# Side-chain choices in a minibinder for thymidylate synthase

A phenylalanine on a β-strand offers its aromatic ring to binders of this thymidylate synthase from Betaproteobacteria, at a site also formed by a helix and nearby loops. Every structure and outcome here reflects a prediction model's view of the interface rather than an experiment.

Target sequence: MNCFKSIASQEQTIQKSRFIGYTFIGETKHDILRTLQSIAREHPHGSHLAFAYQLKTDHGFEPYYSDAGEPSGTAGKPLLQLIDVHQIVGGGIGVIRYYGGINLGTGGLTRAYGGTGKLALAHSVIEPYVEYIKLKLTINYNELDNYTHVIYSMNGSILDKVFDEKVSLSIRLPEGEFGKLKARFPTTEIHDY

Starting binder, 63 residues: MSPQELFFQLFINMLEDFVNGNFTLDLSDLSDFDDEDQEFFLKAFKDEARHDGGEDAEIRIIR

Predicted structure:
Amino acid sequence: MNCFKSIASQEQTIQKSRFIGYTFIGETKHDILRTLQSIAREHPHGSHLAFAYQLKTDHGFEPYYSDAGEPSGTAGKPLLQLIDVHQIVGGGIGVIRYYGGINLGTGGLTRAYGGTGKLALAHSVIEPYVEYIKLKLTINYNELDNYTHVIYSMNGSILDKVFDEKVSLSIRLPEGEFGKLKARFPTTEIHDY
Amino acid sequence: MSPQELFFQLFINMLEDFVNGNFTLDLSDLSDFDDEDQEFFLKAFKDEARHDGGEDAEIRIIR
């Protein structure tokens, strides 16, 4: 799986219709919807905003597309195919259309939306998607600096600290580093949460 | 305003509701349009709600 490191917008005109493609990032459905609404507000006289995205949820990867009133399968579906080919998660592609008065037909629409999405994607930077796990550790006060150093060396981060008789750490760690963390601190009870 | 532009604006304003499975259309939003345009928007709204919620989508029309 991959994700966007940087996003882009690109436009083209096909038979008097103007098409503007956007790549976008979003970790939640709400984030994606707010981004699409922001894009649409830049185009108050647009006629369509077709889009596709894919999210990581507790149930796996959730793809979604909308043809946004264009004929079925002609707008959002080509955009989802680009997401599938590039294995994008936590983001998507949207395309604004200004209707130009010429009917492009279903094949013409498919090529216009897909082509415009491809232009935006070609100007975007894609990188590998890293899955993180959340862990809790309880450690002694004199161990905090060593654990902090080791966690950061594994590209982890500390989300929260609770200071009682011992220090409770809530951390985020790349999933691939969990085995190494357990091996480095074999007597520490570590819980995923 | 063209029917396409009106549908675009209504779709964007209801996008969060659509993705969250809330398919409610208030007919007062359409009161300034003739019967033909209102029928167009009702059909487009229902078609998009069925796409997002499936055949069992609960669609509510209010005044």

That phenylalanine, target F51, initially meets F11 and L15 of the binder's first helix. The binder's second helix hydrogen-bonds to target S66 and Y64. Each round tests one change against the baseline, the best design so far.

## Round 1: D52F

Problem: What happens when D52F puts phenylalanine in place of aspartate in the binder's second helix?

Solution: Predicted binding is greatly improved, and D52F enters the baseline. The aspartate lies against target Y64 and hydrogen-bonds to it, whereas the ring settles against target L33, F51 and Y53. Covering this hydrophobic patch probably explains the gain. The binder also shifts: its F40 reaches target G69, and its E48 and H51 engage target Y64, while its I12 and L15 lose target L49 and L33, respectively.

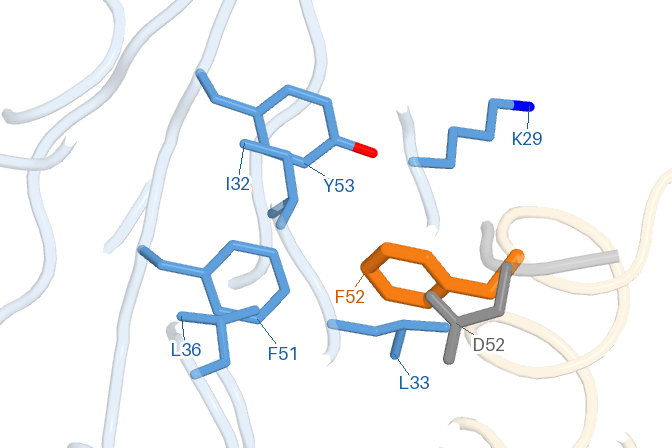
D52F near target L33, F51 and Y53, with the old binder overlaid on the new pose, the old side chain gray, the new one orange and target residues blue. The close-ups each come from a single predicted structure, whose polar contacts are dashed; some don't hold up in repeat predictions, and the text doesn't count them.

## Round 2: V19R

Problem: How does the binder fare with V19R, a long, charged side chain in its first helix?

Solution: The predicted effect is strongly negative, so V19 stays. Valine nestles against L33, R34 and Q37 on the target helix and makes a backbone hydrogen bond to target H30. With arginine, the binder adopts a different pose, and R19 bonds to the backbone of target G46. The original spot seems to suit a smaller, nonpolar group.

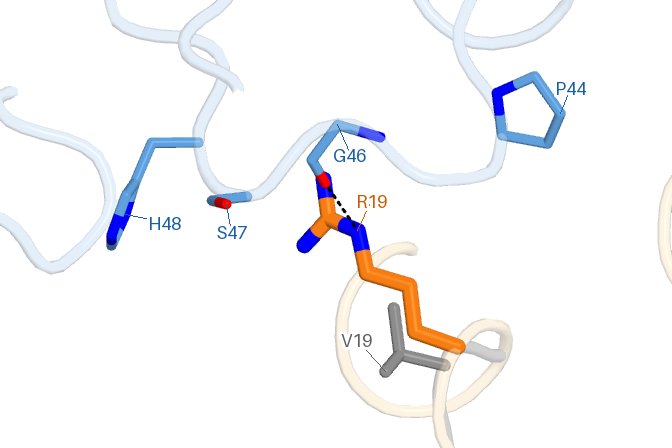
V19R with target P44, G46, S47 and H48, the old binder superimposed on the new pose.

## Round 3: A44V

Problem: A44V adds two methyl groups to the binder's second helix. What follows?

Solution: The predicted effect is large and positive, and A44V joins D52F in the baseline. Alanine has no consistent target contact, and valine only grazes G69 in a target loop. So light a touch does not explain the size of the gain.

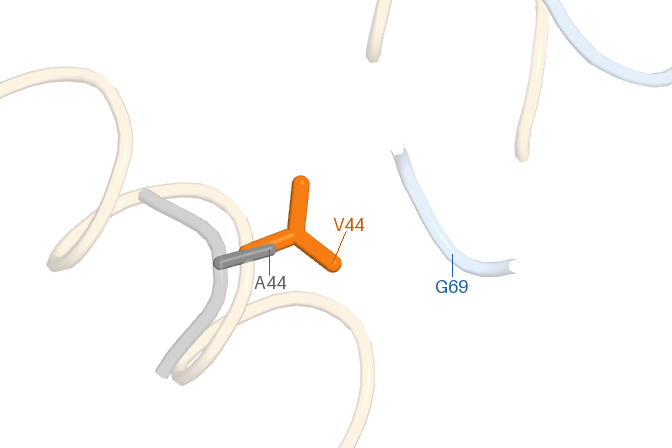
A44V beside target G69.

## Round 4: Q9R

Problem: What does Q9R, which adds a positive charge to the binder's first helix, do?

Solution: Predicted binding is essentially unchanged, and the baseline keeps Q9. Glutamine hydrogen-bonds to the backbone of target P44, while arginine merely brushes P44 and H45 in that loop. The bond appears to be dispensable.

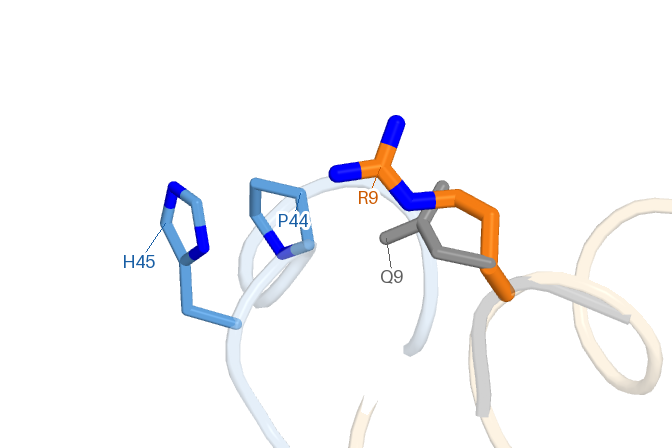
Q9R near target P44 and H45.

## Round 5: Q9A

Problem: What if Q9A trims the same binder side chain to a methyl group?

Solution: Again the predicted effect is neutral, and Q9 remains. Alanine gives up the bond to target P44 and makes no lasting contact in its place. Together with Q9R, this suggests that the bond adds little, perhaps because water can satisfy the same backbone group.

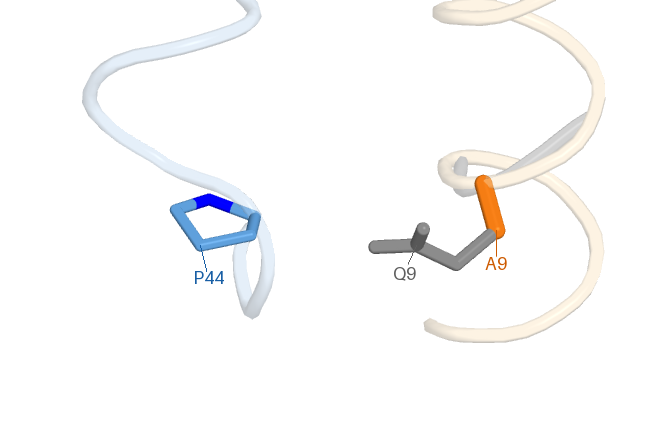
Q9A next to target P44.

## Round 6: F52S

Problem: How does F52S, placing a small polar residue in the binder's second helix, compare with the baseline?

Solution: Predicted binding is sharply reduced, so F52 is retained. Phenylalanine spans target L33, F51 and Y53, but serine scarcely reaches L33. The likely cost is leaving the hydrophobic patch between the target's helix and strand uncovered.

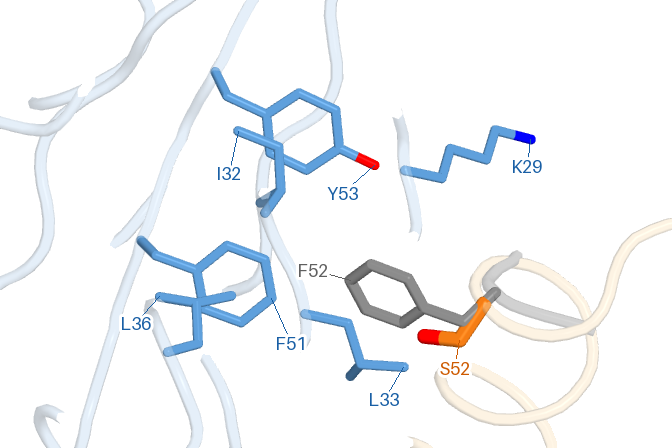
F52S among target residues including L33, F51 and Y53.

## Round 7: F52Y

Problem: F52Y adds a hydroxyl to the same binder ring. What is the result?

Solution: The predicted effect is strongly negative, and the baseline stands. Tyrosine keeps the contact with target L33 but loses target F51 and Y53, and binder Q4 parts from target S47. The patch may have neither room nor a polar partner for the hydroxyl. Taken with serine, this suggests that a side chain here must be both bulky and nonpolar.

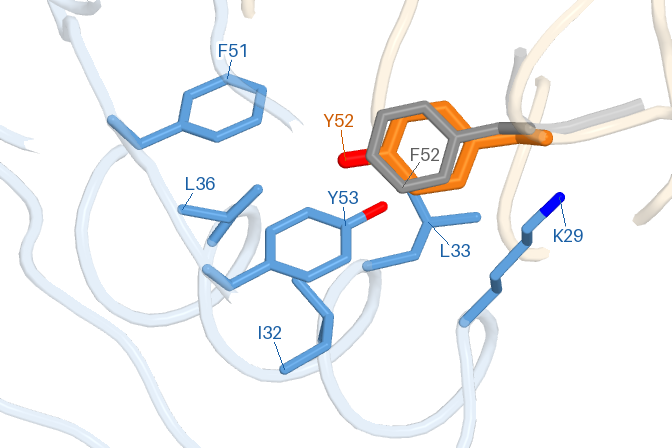
F52Y with target L33, F51, Y53 and their neighbors.

## Round 8: D34S

Problem: What comes of removing a negative charge from a binder loop with D34S?

Solution: Predicted binding stays about the same, and the change is not kept. Neither aspartate nor serine makes steady contact with the target, which plausibly explains the indifference.

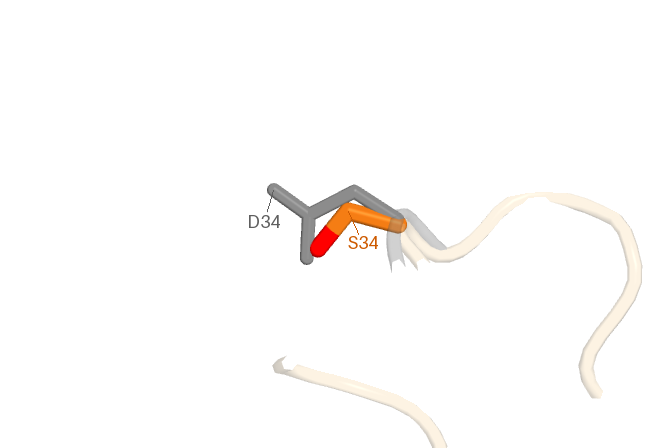
D34S, with no target residue near enough to be shown.

## Round 9: F8K

Problem: How does the binder respond when F8K swaps a ring for lysine in its first helix?

Solution: Predicted binding is greatly reduced, and F8 stays. Phenylalanine fits among target A40, G46, S47, H48, L49 and I96. Lysine still lies along target G46, S47 and H48 and hydrogen-bonds to the backbones of H43 and G46, but it loses the nonpolar A40, L49 and I96. Binder Q4 also leaves target S47 and Y99, and binder Q9 loses its bond to target P44. The new hydrogen bonds apparently cannot replace a buried ring.

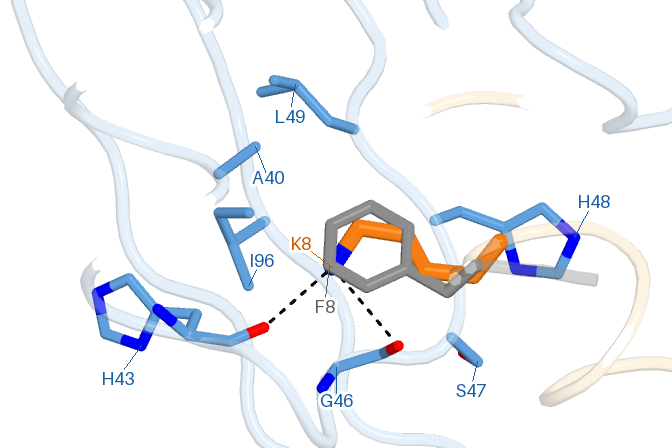
F8K amid target A40, H43, G46, S47, H48, L49 and I96.

## Round 10: V19L

Problem: What is the effect of V19L, which adds a carbon to a side chain in the binder's first helix?

Solution: The predicted effect is neutral, so the baseline retains valine. Leucine preserves the contacts with target L33, R34 and Q37, and rests against target H30 where valine has a backbone hydrogen bond. Set beside V19R, this suggests that modest growth is tolerated if the side chain stays nonpolar.

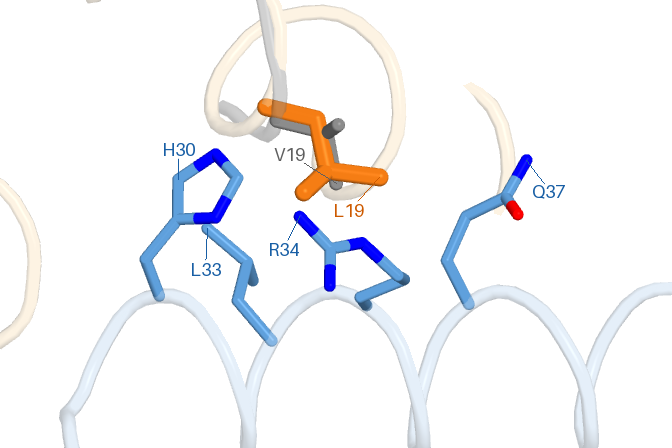
V19L alongside target H30, L33, R34 and Q37.

## Round 11: H51I

Problem: H51I exchanges a polar ring for a branched hydrocarbon in the binder's second helix. How does it fare?

Solution: Predicted binding is reduced, and H51 is kept. Histidine lies against target K29, Y53 and Y64, with a hydrogen bond to Y53 and a backbone one to K29. Isoleucine holds only Y64. Although binder F52 gains target K29, binder Q4 loses target Y99, binder E16 its salt bridge to target R41, and binder V19 its bond to target H30. Histidine may therefore help seat the whole binder.

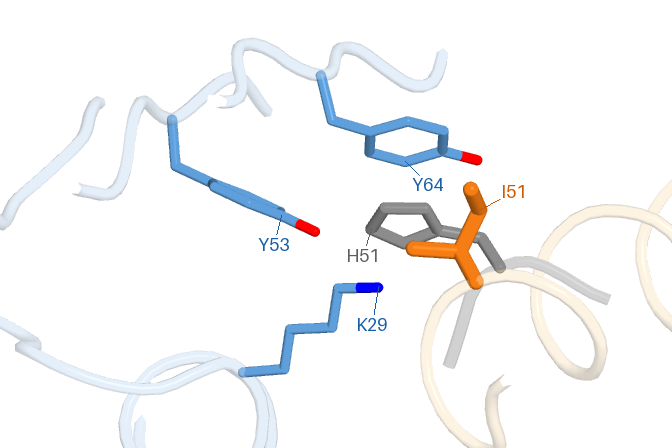
H51I near target K29, Y53 and Y64.

## Round 12: F18Y

Problem: What happens when F18Y adds a hydroxyl to a ring in the binder's first helix?

Solution: A large negative effect is predicted, so F18 remains. Both rings rest against target L33, and the only contact lost is between binder F8 and target I96. The hydroxyl might disturb how the helix sits, but the contacts do not fully explain so steep a drop.

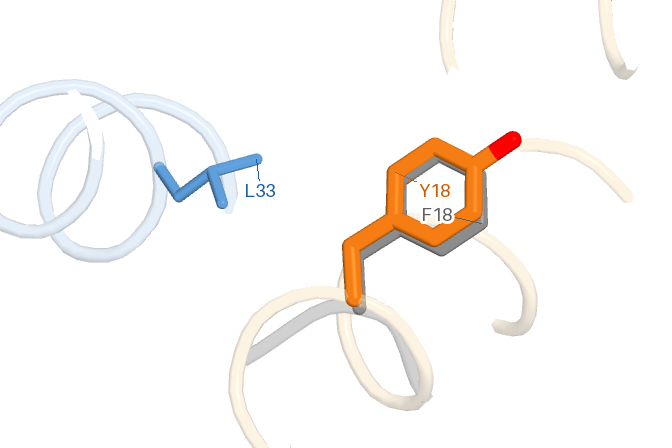
F18Y beside target L33.

## Round 13: N13R

Problem: How does N13R, replacing asparagine with arginine in the binder's first helix, affect the prediction?

Solution: It leaves predicted binding about unchanged, and N13 stays. Neither residue engages the target consistently. A hydrogen bond appears between binder E5 and target H45, but brings no evident advantage.

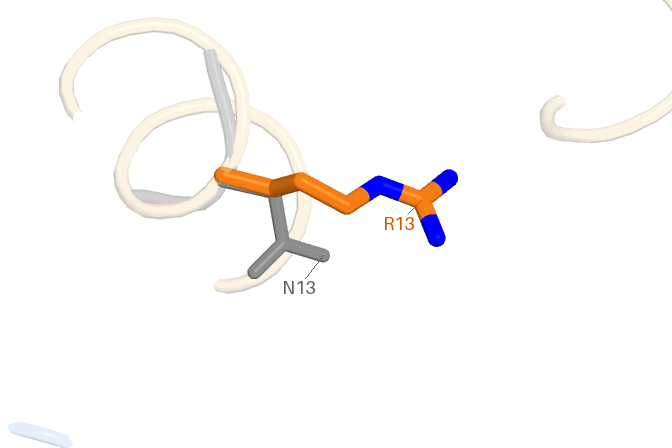
N13R, with no target residue within drawing range.

## Round 14: E16D

Problem: What follows when E16D shortens an acidic side chain in the binder's first helix?

Solution: The predicted effect is negligible, and the baseline keeps E16. Both acids form a salt bridge with target R41, and aspartate adds a hydrogen bond to target Q37. Either length seems adequate for pairing the charges.

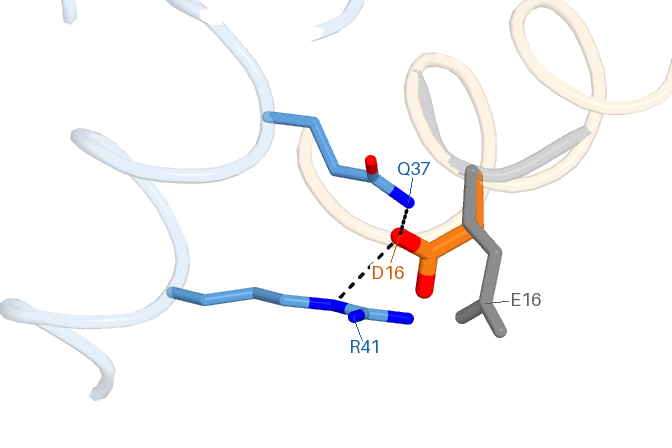
E16D with target Q37 and R41.

## Round 15: D47Y

Problem: D47Y trades an acid for an aromatic residue in the binder's second helix. What does that do?

Solution: Predicted binding holds roughly level, so D47 stays. Aspartate only skims target Y64, whereas tyrosine leans on target Y64 and S66 and hydrogen-bonds to the backbone of target Y65. The added contacts do not translate into a predicted gain, for no obvious reason.

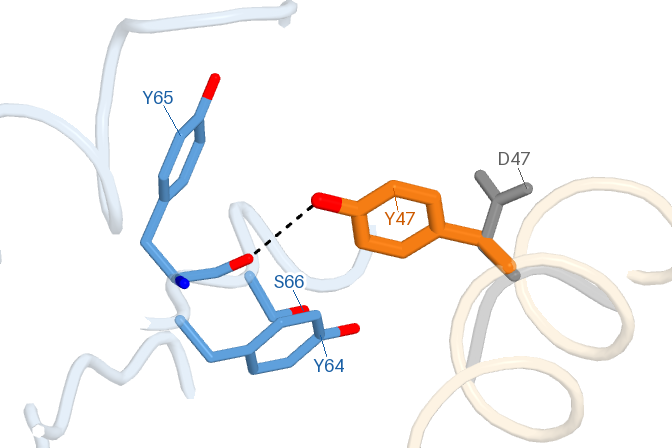
D47Y along target Y64, Y65 and S66.

## Round 16: H51Y

Problem: How does H51Y, which puts a larger ring in the binder's second helix, compare with the baseline?

Solution: The predicted effect is negative, and histidine is retained. Tyrosine preserves the contacts and hydrogen bonds with target K29 and Y53, still touches target Y64, and adds a bond to target E62. These contacts do not account for the decline. Since isoleucine also falls short, histidine's particular size and polarity may fit best.

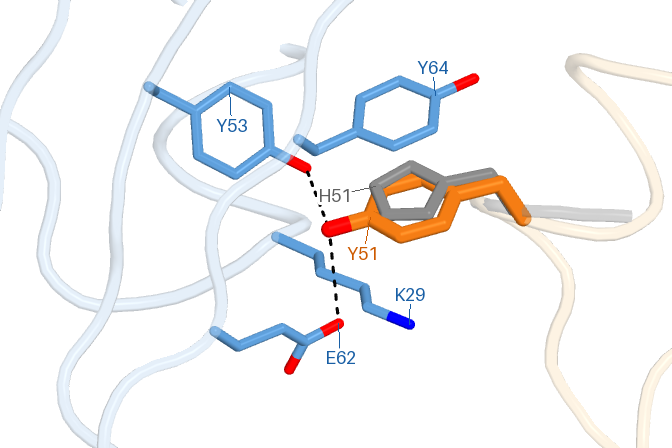
H51Y among target K29, Y53, E62 and Y64.

## What this target wants from a binder

The best design in the series carries D52F and A44V. Its predicted binding is greatly improved over the start, and its interface is modelled with confidence.

Final sequence: MSPQELFFQLFINMLEDFVNGNFTLDLSDLSDFDDEDQEFFLKVFKDEARHFGGEDAEIRIIR

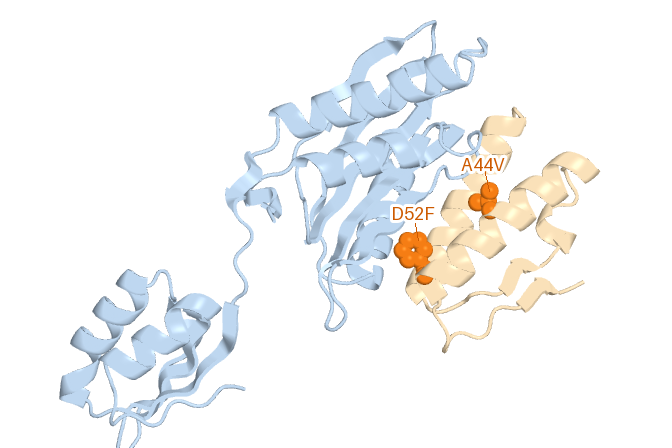
The whole final complex, with the target pale blue, the binder pale orange and the side chains from D52F and A44V as orange spheres.

The predictions favor a phenylalanine anchor on each binder helix: F8 reaching target A40, L49 and I96, and F52 covering target L33, F51 and Y53. Against the target helix, they favor binder F18 and a modest aliphatic residue, valine or leucine, at binder position 19. In the binder's second helix, they prefer histidine at 51, beside target K29, Y53 and Y64, and valine over alanine at 44, though the reason for the latter is unclear.

Binder positions 9, 13, 16, 34 and 47 accept the changes tried, and extra hydrogen bonds there bring no predicted benefit. The predictions argue against lysine at 8, arginine at 19, a small polar or acidic residue at 52, isoleucine or tyrosine at 51, and even the seemingly mild addition of a hydroxyl to binder F18 or F52.